# An antibody against a streptococcal DUF2969 protein

How does an antibody grip a surface where greasy side chains lie right beside charged ones? Covering hydrocarbon is usually rewarded, but covering a charge takes away its water, and something must make up the loss. That was the problem posed by this site on a DUF2969 family protein from an unclassified Streptococcus. Nothing here was measured: every structure and every outcome is a computed prediction.

The target: MTKQEALEIIKNENLKVNWFNSHPVEENEMVIEQKEEFYNVYGTDERAAILGIVETFNSLSEALENLIYRARL

The starting antibody Fv: VH: EVQLVESGGGLVQPGGSLRLSCAASGFDLRYYQMHWVRQAPGKGLEWVASIDVFYKYPSYADSVKGRFTISADTSKNTAYLQMNSLRAEDTAVYYCARREVLYDSSGYYVSIFDYWGQGTLVTVSS VL: DIQMTQSPSSLSASVGDRVTITCRASQSIVGLLAWYQQKPGKAPKLLIYSTSTLQSGVPSRFSGSRSGTDFTLTISSLQPEDFATYYCQQQFSGSKFTFGQGTKVEIK

Predicted starting complex, target first:
């Protein structure tokens, strides 16, 4: 999955995503961020705290697939 | 006290099916990723499958993809591995393990397998 | 995929010896490497994570280090209870983990 494909899905399905720190972390959203060559993906709860487990990927494509899958839930 | 107890191992013929269980106690399964790791007799550790329990997001090793299904039932605090189309090379001790994620001093999220079950033996033979 | 290549496959050493085991990653994993100890008939036990951080309850004779993609587990003074097989594991890529093939340490 490319960035363009992921952004199109996010827009068309109105998914609540914090795209590479485009805003401060908010409640009930999926977050994707980059740290050097790695990508972290995690969700937040109603208090903007991390919900569940942080996933770390070395592939942007795999990170975006995980992000979209979890954002649709 | 955190505990993981595998069950469901046994002797099965090639092409058969078996369902493994990993009963968890001392923590809520929903907040963790659960893994199956196997070890053939006299061989090393081989990662098999994982599930992010809350998001129900599974992942599989290529060697088992399409034949094995990992799942979890949060009401029973139990993870499962459904094994279909079993082959002789699937003969192993199967461990379940809890993945924990820590934030290290260098600012990275790191995964550890902090708790393991005792293992359950699966033997696939005629 | 990231491959972990462990060496040696086995070694024999005497009590009190310094033992060194190496693990090489096929690409950069930064310091995201763990070491596990497994005794016969038992599940693996975590020793070290993030290259060099000791898990609680692990004796200080165990240490870990890194140079680029080469990782080292050192036992400074081998004890009889250290007879085991040791595995490295890359901690990168949360849902897809790979282990080294293992190093069997035999006490002479």
């Amino acid at each position: 999955m490319t960035k363009q494909e992921a952004l199109e899905i996010i827009k068309n399905e109105n998914l609540k995503v914090n795209w590479f720190n485009s805003h401060p972390v908010e409640e009930n959203e999926m977050v994707i961020e980059q740290k050097e060559e790695f990508y972290n993906v995690y969700g937040t709860d109603e208090r903007a705290a991390i919900l569940g487990i942080v996933e770390t990927f070395n592939s942007l494509s795999e990170a975006l697939e995980n992000l979209i899958y979890r954002a649709r839930l | 006290e955190v505990q993981l107890v595998e069950s469901g191992g046994g002797l099965v013929q090639p092409g058969g099916s078996l369902r493994l269980s990993c009963a968890a106690s001392g923590f809520d399964l929903r907040y963790y990723q659960m893994h199956w790791v196997r070890q053939a007799p006299g061989k090393g550790l081989e990662w098999v499958a994982s599930i992010d329990v809350f998001y129900k997001y599974p992942s599989y090793a290529d060697s088992v993809k399409g034949r094995f299904t990992i799942s979890a039932d949060t009401s029973k605090n139990t993870a499962y591995l459904q094994m279909n189309s079993l082959r002789a090379e699937d003969t192993a001790v199967y461990y379940c393990a809890r993945r924990e994620v820590l934030y290290d001093s260098s600012g990275y999220y790191v995964s550890i397998f902090d708790y393991w079950g005792q293992g359950t033996l699966v033997t696939v033979s005629s | 995929d990231i491959q972990m290549t462990q060496s040696p496959s086995s070694l024999s050493a005497s009590v009190g010896d310094r033992v060194t085991i190496t693990c090489r990653a096929s690409q950069s994993i930064v310091g995201l490497l763990a070491w596990y100890q497994q005794k016969p008939g038992k599940a693996p036990k975590l020793l070290i994570y993030s290259t060099s951080t000791l898990q609680s309850g692990v004796p200080s004779r165990f240490s870990g280090s890194r140079s680029g993609t080469d990782f080292t587990l050192t036992i400074s003074s081998l004890q009889p209870e250290d007879f085991a097989t040791y595995y490295c594991q890359q901690q990168f890529s949360g849902s897809k983990f790979t282990f080294g093939q293992g190093t069997k340490v035999e006490i002479k």

H: and L: mark the heavy and light chains, numbered sequentially rather than by an antibody scheme; target residues have no prefix. Each step mutated the best design so far, the incumbent, and was compared with it.

## The heavy-chain loops and the surface around V54

Step 1 combined H:Y57A in CDR-H2 with H:S106M and H:Y109F in CDR-H3. H:Y57 had rested on the helix residue Y69, H:S106 had grazed K35, and H:Y109 had covered N40 and V54. Predicted binding was weaker. The variant found no reliable placement, so the lost ring at H:57 and the lost hydroxyl at H:109 remained only suspects.

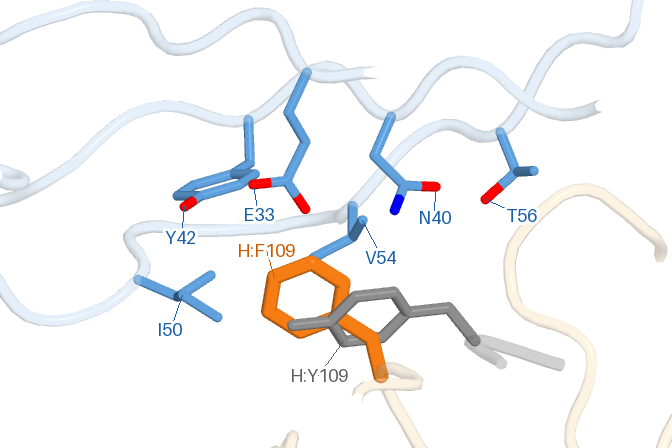
H:Y109F near N40, V54 and T56, with the old side chain gray, the new one orange and target residues blue. Each close-up shows one of several predicted models, with close polar atoms joined by dashes; the text goes by what most predictions agree on, which may be fewer bonds.

Step 2 paired H:R99E with H:Y109G. The arginine had formed a salt bridge with E55 and a hydrogen bond to the V54 backbone, while the tyrosine lay on N40 and V54. This was a poorer predicted binder, with no trustworthy pose. Plausibly the new acid repelled E55, and glycine left a gap.

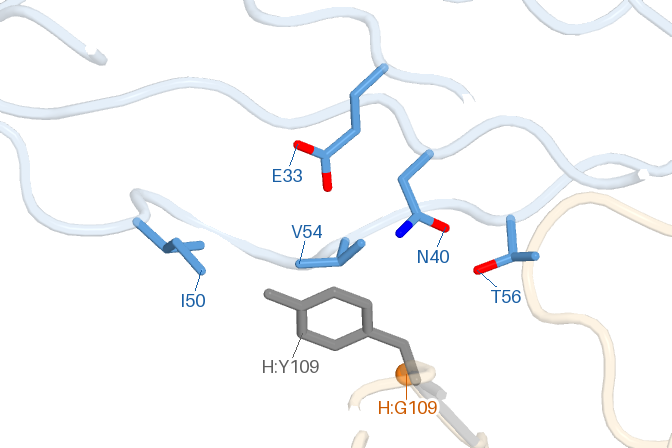
H:Y109G with N40, V54 and T56.

Step 3 made H:Y31N, at a CDR-H1 position without steady contact, and H:Y109P, again replacing the ring over N40 and V54. The pair was predicted to be harmful. No dependable complex emerged; proline may have both removed packing and bent the loop.

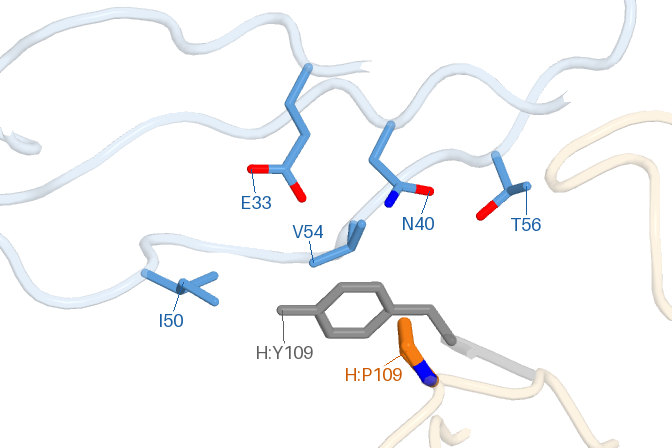
H:Y109P near N40 and V54, with the variant laid onto the earlier design's pose.

Step 4 introduced H:R99G, replacing the partner of E55 and V54, and H:V101M, where valine had touched I53. Predicted binding was far stronger, and this became the incumbent. Glycine made no steady contact, but methionine spanned I53 and V54. Elsewhere H:Q33 packed against I53, H:D52 formed a salt bridge with R70, and H:Y55 hydrogen-bonded to the L51 backbone. A long, flexible side chain probably suited this greasy loop, although the two mutations could not be credited separately.

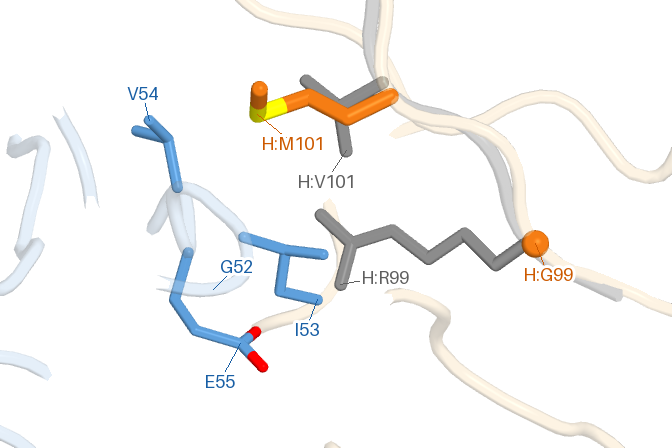
H:V101M and H:R99G beside G52, I53, V54 and E55.

## The flanks at L51 and F38

Step 5 brought together H:Y31L, H:Y57L and, in CDR-L3, L:F92Y. The old rings had respectively brushed I53, leaned on N66 and Y69, and packed against F38 and T56. The result was expected to be a much weaker binder. With no reliable pose, the cause stayed unclear.

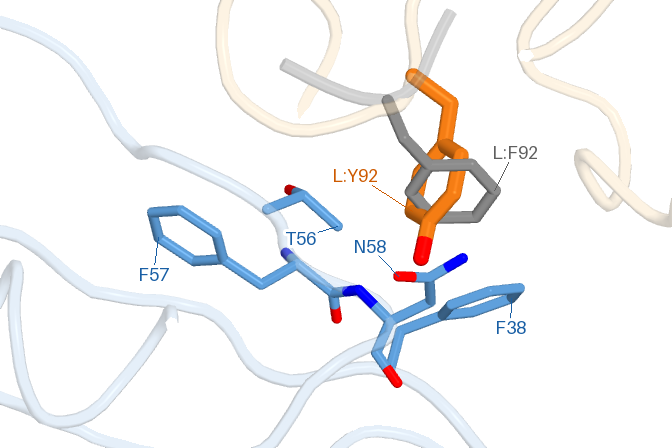
L:F92Y with F38, T56, F57 and N58.

Step 6 added hydroxyls to two rings through H:F54Y and L:F92Y. The first phenylalanine had sat on L51, the second on F38 and T56. Predicted binding weakened. Both tyrosines kept that packing, and H:Y54 also touched D45 and hydrogen-bonded to N28 and E46. But the antibody shifted, separating H:Q33 from E55 and H:Y55 from R70. The new bonds apparently did not repay that movement.

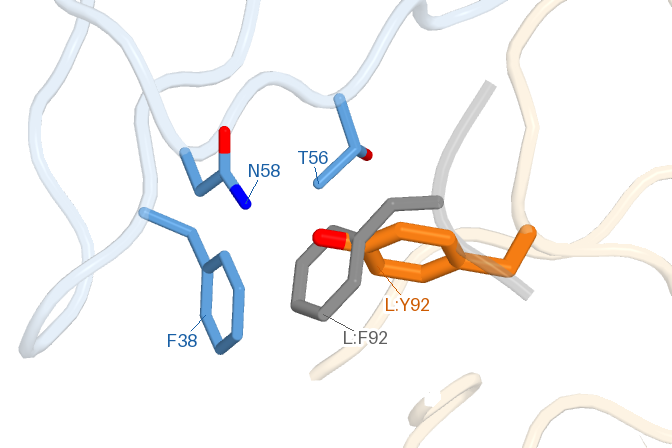
L:F92Y with F38, T56 and N58.

Step 7 repeated H:F54Y and L:F92Y, adding H:D52N and H:Y108L. The aspartate had touched I53 and paired with R70, while lying near the like charge of E55; H:Y108 had packed on K35 and hydrogen-bonded to E36. The set was predicted to be very harmful. No convincing pose remained, perhaps because those additional polar links were disrupted.

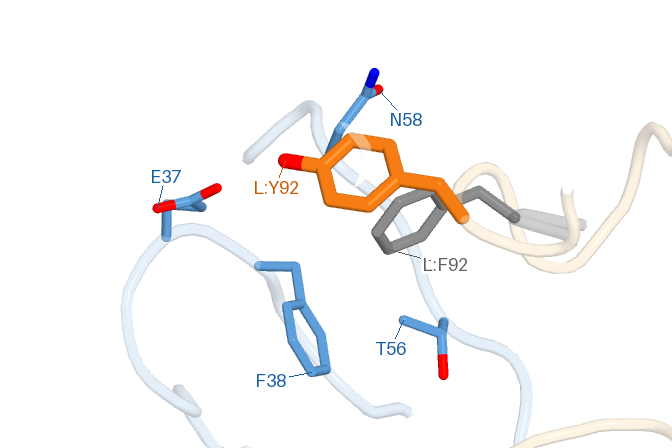
L:F92Y with E37, F38, T56 and N58.

## The strand at E55 and its surroundings

Step 8 combined H:F54Y, over L51, with H:G99R, L:Q91Y and L:S95G. Neither H:G99 nor L:Q91 had a steady partner, whereas L:S95 had hydrogen-bonded to N58. This was a far poorer predicted binder and could not be placed with confidence. A bulky ring at L:91 or the missing serine bond might have been responsible.

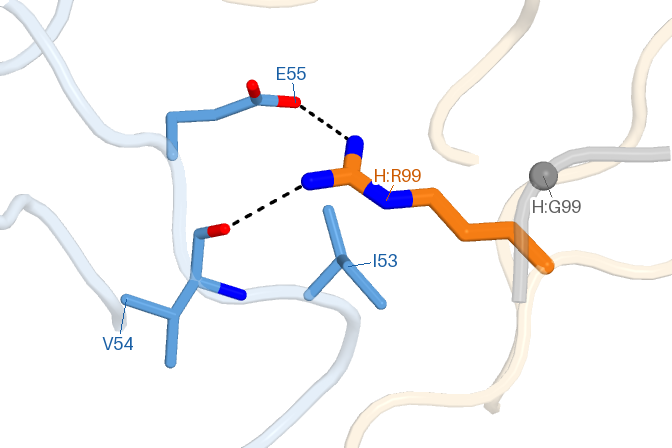
H:G99R beside I53, V54 and E55.

Step 9 again made H:F54Y at L51 and H:G99R, now with L:Q91K at the other unengaged position. Predicted binding was stronger, and the variant took over as incumbent. H:Y54 reached L73 as well as L51. The restored arginine packed on I53 and formed a salt bridge with E55. L:K91 also paired with E55 and hydrogen-bonded to the side chain and backbone of T56, although H:Q33 let go of E55. Positive charge from both chains probably compensated for covering that acid. The contrast with step 8 pointed to L:91, L:95 or both.

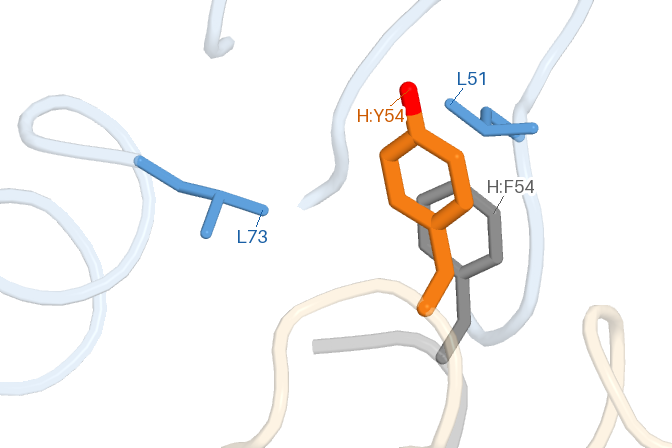
H:F54Y with L51 and L73.

Step 10 joined H:Y32Q, at a position with no steady contact, to L:F92Y, whose phenylalanine then lay on F38 and N58. The pair was predicted to be helpful and was carried forward. H:Q32 remained unengaged, while L:Y92 kept the packing and hydrogen-bonded to E37. H:Y109 regained N40, and L:K91 lost its bond to the T56 backbone. The new hydroxyl may have helped, but its appearance in three poorer variants suggested that context mattered.

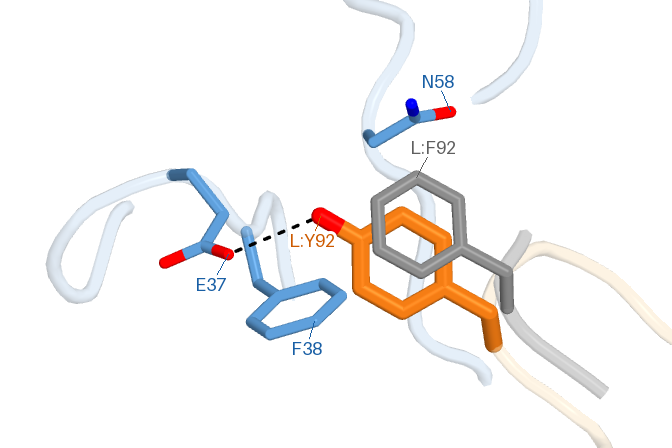
L:F92Y with E37, F38 and N58.

Step 11 replaced four tyrosines through H:Y31L, H:Y57L, H:Y103T and L:Y92N. In order, they had touched L51; N66 and Y69; K35, faintly; and E37, F38 and N58. The variant was expected to be a stronger binder and became the incumbent. The leucines held L51 and Y69, H:T103 had no steady contact, and L:N92 merely grazed T56. Meanwhile H:S106 and H:Y108 engaged K35 and L:K91 recovered the T56 backbone, though contacts with M30 and L73 thinned. Smaller side chains perhaps let the loops settle. Both leucines had also featured in step 5, so neither was beneficial regardless of its company.

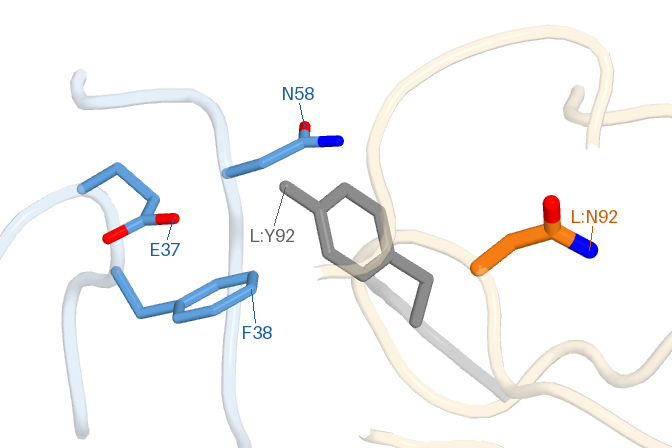
L:Y92N with E37, F38 and N58.

Step 12 made H:Y54P, L:V30L, L:K91R and L:G94L. The tyrosine had covered L51, the valine F38, and the lysine had bound E55 and T56; the glycine had shared a backbone-to-backbone hydrogen bond with T56. Predicted binding was much weaker. L51 and F38 stayed covered and L:R91 kept the salt bridge, but it no longer hydrogen-bonded to the T56 side chain. L:L94 touched E62 and lost the backbone pairing, and L:S93 released the N58 backbone. Glycine may have allowed a close approach that leucine prevented.

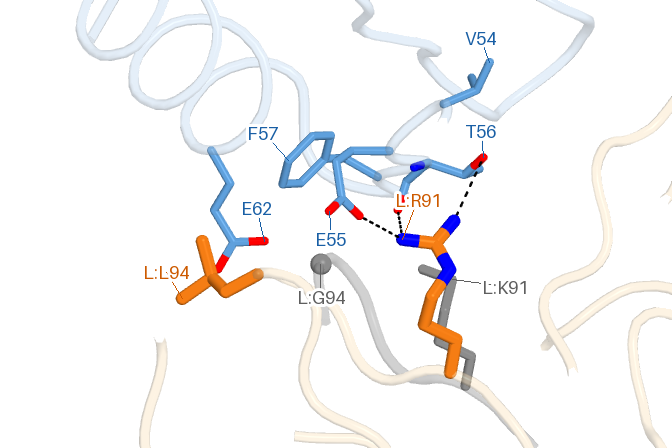
L:K91R and L:G94L near E55, T56, F57 and E62.

Step 13 tried H:Y55F, H:L57I and L:S93Q. H:Y55 had packed on R70 and L73, and H:L57 on Y69; the serine had touched F57 and hydrogen-bonded to N58 and E62. These mutations gave a poorer predicted binder. H:F55 added M30, H:I57 added R70, and L:Q93 reached the S59 backbone. Hydrogen bonds from L:93 to E62 and from L:S95 to E55 disappeared, but the contacts did not clearly explain the decline.

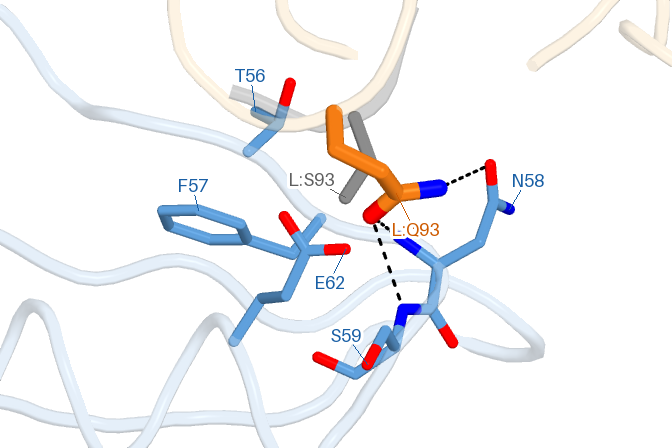
L:S93Q with F57, N58, S59 and E62.

## CDR-H3 and the face around F38 and N40

Step 14 combined H:Y108D, H:Y109K, L:L32R and L:S93I. H:Y108 had covered K35, E36 and F38, and H:Y109 had covered N40, V54 and T56. L:L32 had rested on F38, and L:S93 had engaged F57, N58 and E62. The predicted harm was large. H:D108 retained only K35, H:K109 paired with E33, L:R32 made glancing contacts, and L:I93 packed without hydrogen bonds. The antibody moved, parting H:R99 from E55 and H:M101 from I53. Charges seemed poor substitutes for broad packing surfaces.

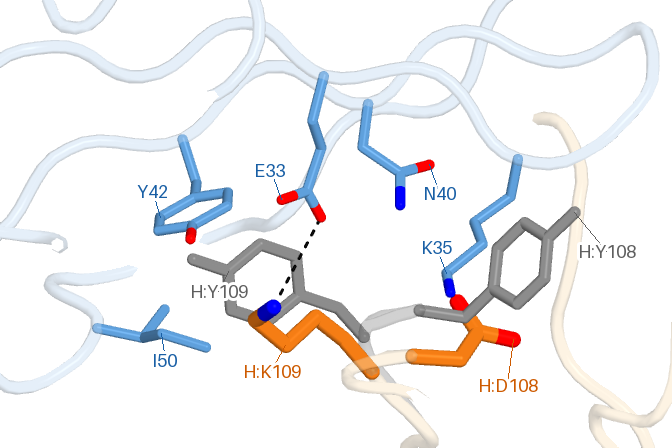
H:Y109K and H:Y108D near E33, K35 and N40, with the old binder laid onto the new pose.

Step 15 paired H:Y109E, at the ring over N40, V54 and T56, with H:F113K, which replaced a residue lacking steady target contact. A far weaker binder was expected from this variant. Neither new residue engaged the target, the pose shifted, and H:R99 and H:M101 again lost E55 and I53. The tyrosine had probably been an anchor, though a charge at H:113 could also have unsettled the antibody itself.

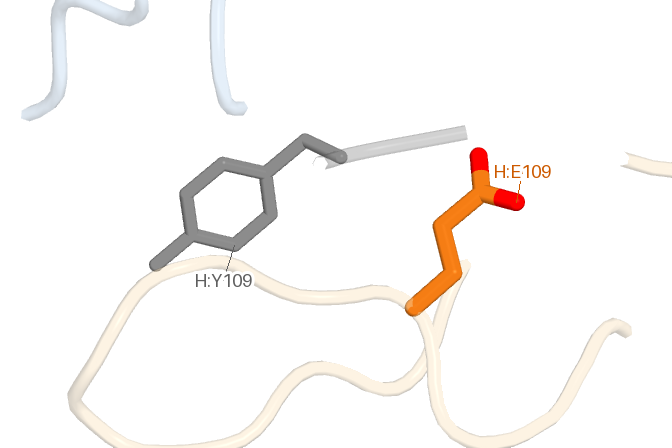
H:Y109E, with the old binder laid onto the new pose and no target residue near enough to draw.

Step 16 made H:S106Y, H:Y108Q, L:S93R and L:S95E. H:S106 had formed a backbone hydrogen bond with K35, and H:Y108 had spanned K35, E36 and F38. L:S93 had hydrogen-bonded to N58 and E62, and L:S95 to E55. Predicted binding fell sharply. H:Y106 lost steady contact, H:Q108 kept F38 and bonded to N40, and L:R93 only packed against E62. L:E95 bonded to N66 but pressed its negative charge against E55, a likely penalty on top of the lost serine bonds.

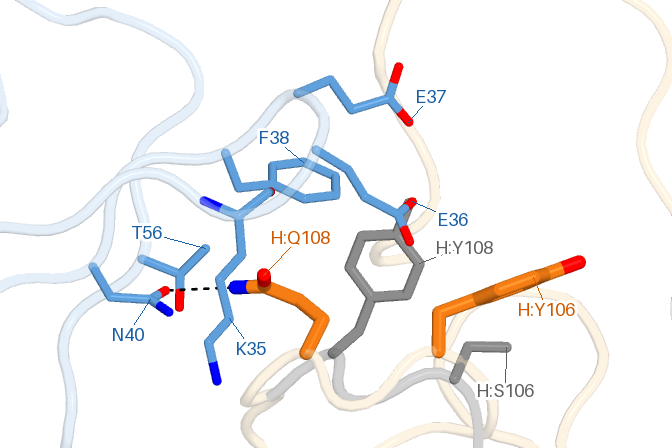
H:Y108Q and H:S106Y with K35, E36, F38 and N40.

## The interface as a whole

The best design was the incumbent from step 11, a far better predicted binder than the start, with a confidently modelled interface. It carried H:Y31L, H:Y32Q, H:F54Y, H:Y57L, H:V101M, H:Y103T, L:Q91K and L:F92N; H:R99 had been removed and restored.

Its sequence: VH: EVQLVESGGGLVQPGGSLRLSCAASGFDLRLQQMHWVRQAPGKGLEWVASIDVYYKLPSYADSVKGRFTISADTSKNTAYLQMNSLRAEDTAVYYCARREMLTDSSGYYVSIFDYWGQGTLVTVSS VL: DIQMTQSPSSLSASVGDRVTITCRASQSIVGLLAWYQQKPGKAPKLLIYSTSTLQSGVPSRFSGSRSGTDFTLTISSLQPEDFATYYCQQKNSGSKFTFGQGTKVEIK

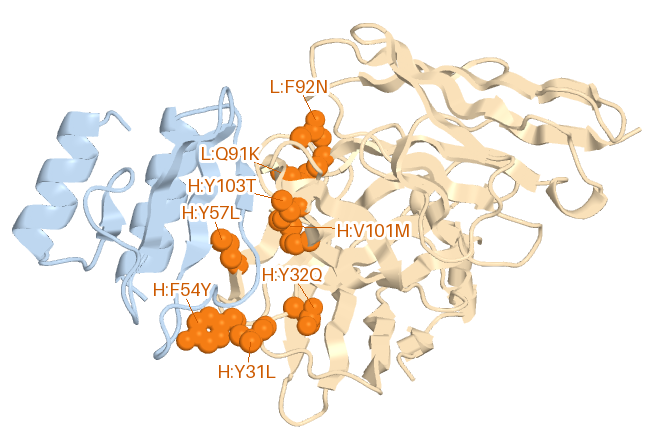
The final complex, with the target pale blue, the binder pale orange and side chains that differ from the start as orange spheres.

What did this target want? Since every step changed several residues, each preference was an inference. At the center, the predictions favored positive charge around E55, from H:R99 and L:K91. Along the neighboring strand they favored small residues able to hydrogen-bond: L:S95 at E55, L:G94 against the T56 backbone, and L:S93 at N58 and E62.

Around that polar center they favored uncharged packing: methionine at H:101 over I53 and V54, tyrosine at H:108 over K35 and F38, and tyrosine at H:109 over N40, V54 and T56. L:V30 and L:L32 covered F38, H:L31 and H:Y54 covered L51, and H:Y55 and H:L57 met R70, L73 and Y69.

The predictions argued against new acids facing E55, bulkier residues at L:93 to L:95, and replacing either H:Y108 or H:Y109. They also warned against chasing a new hydrogen bond or salt bridge at the cost of moving the whole antibody.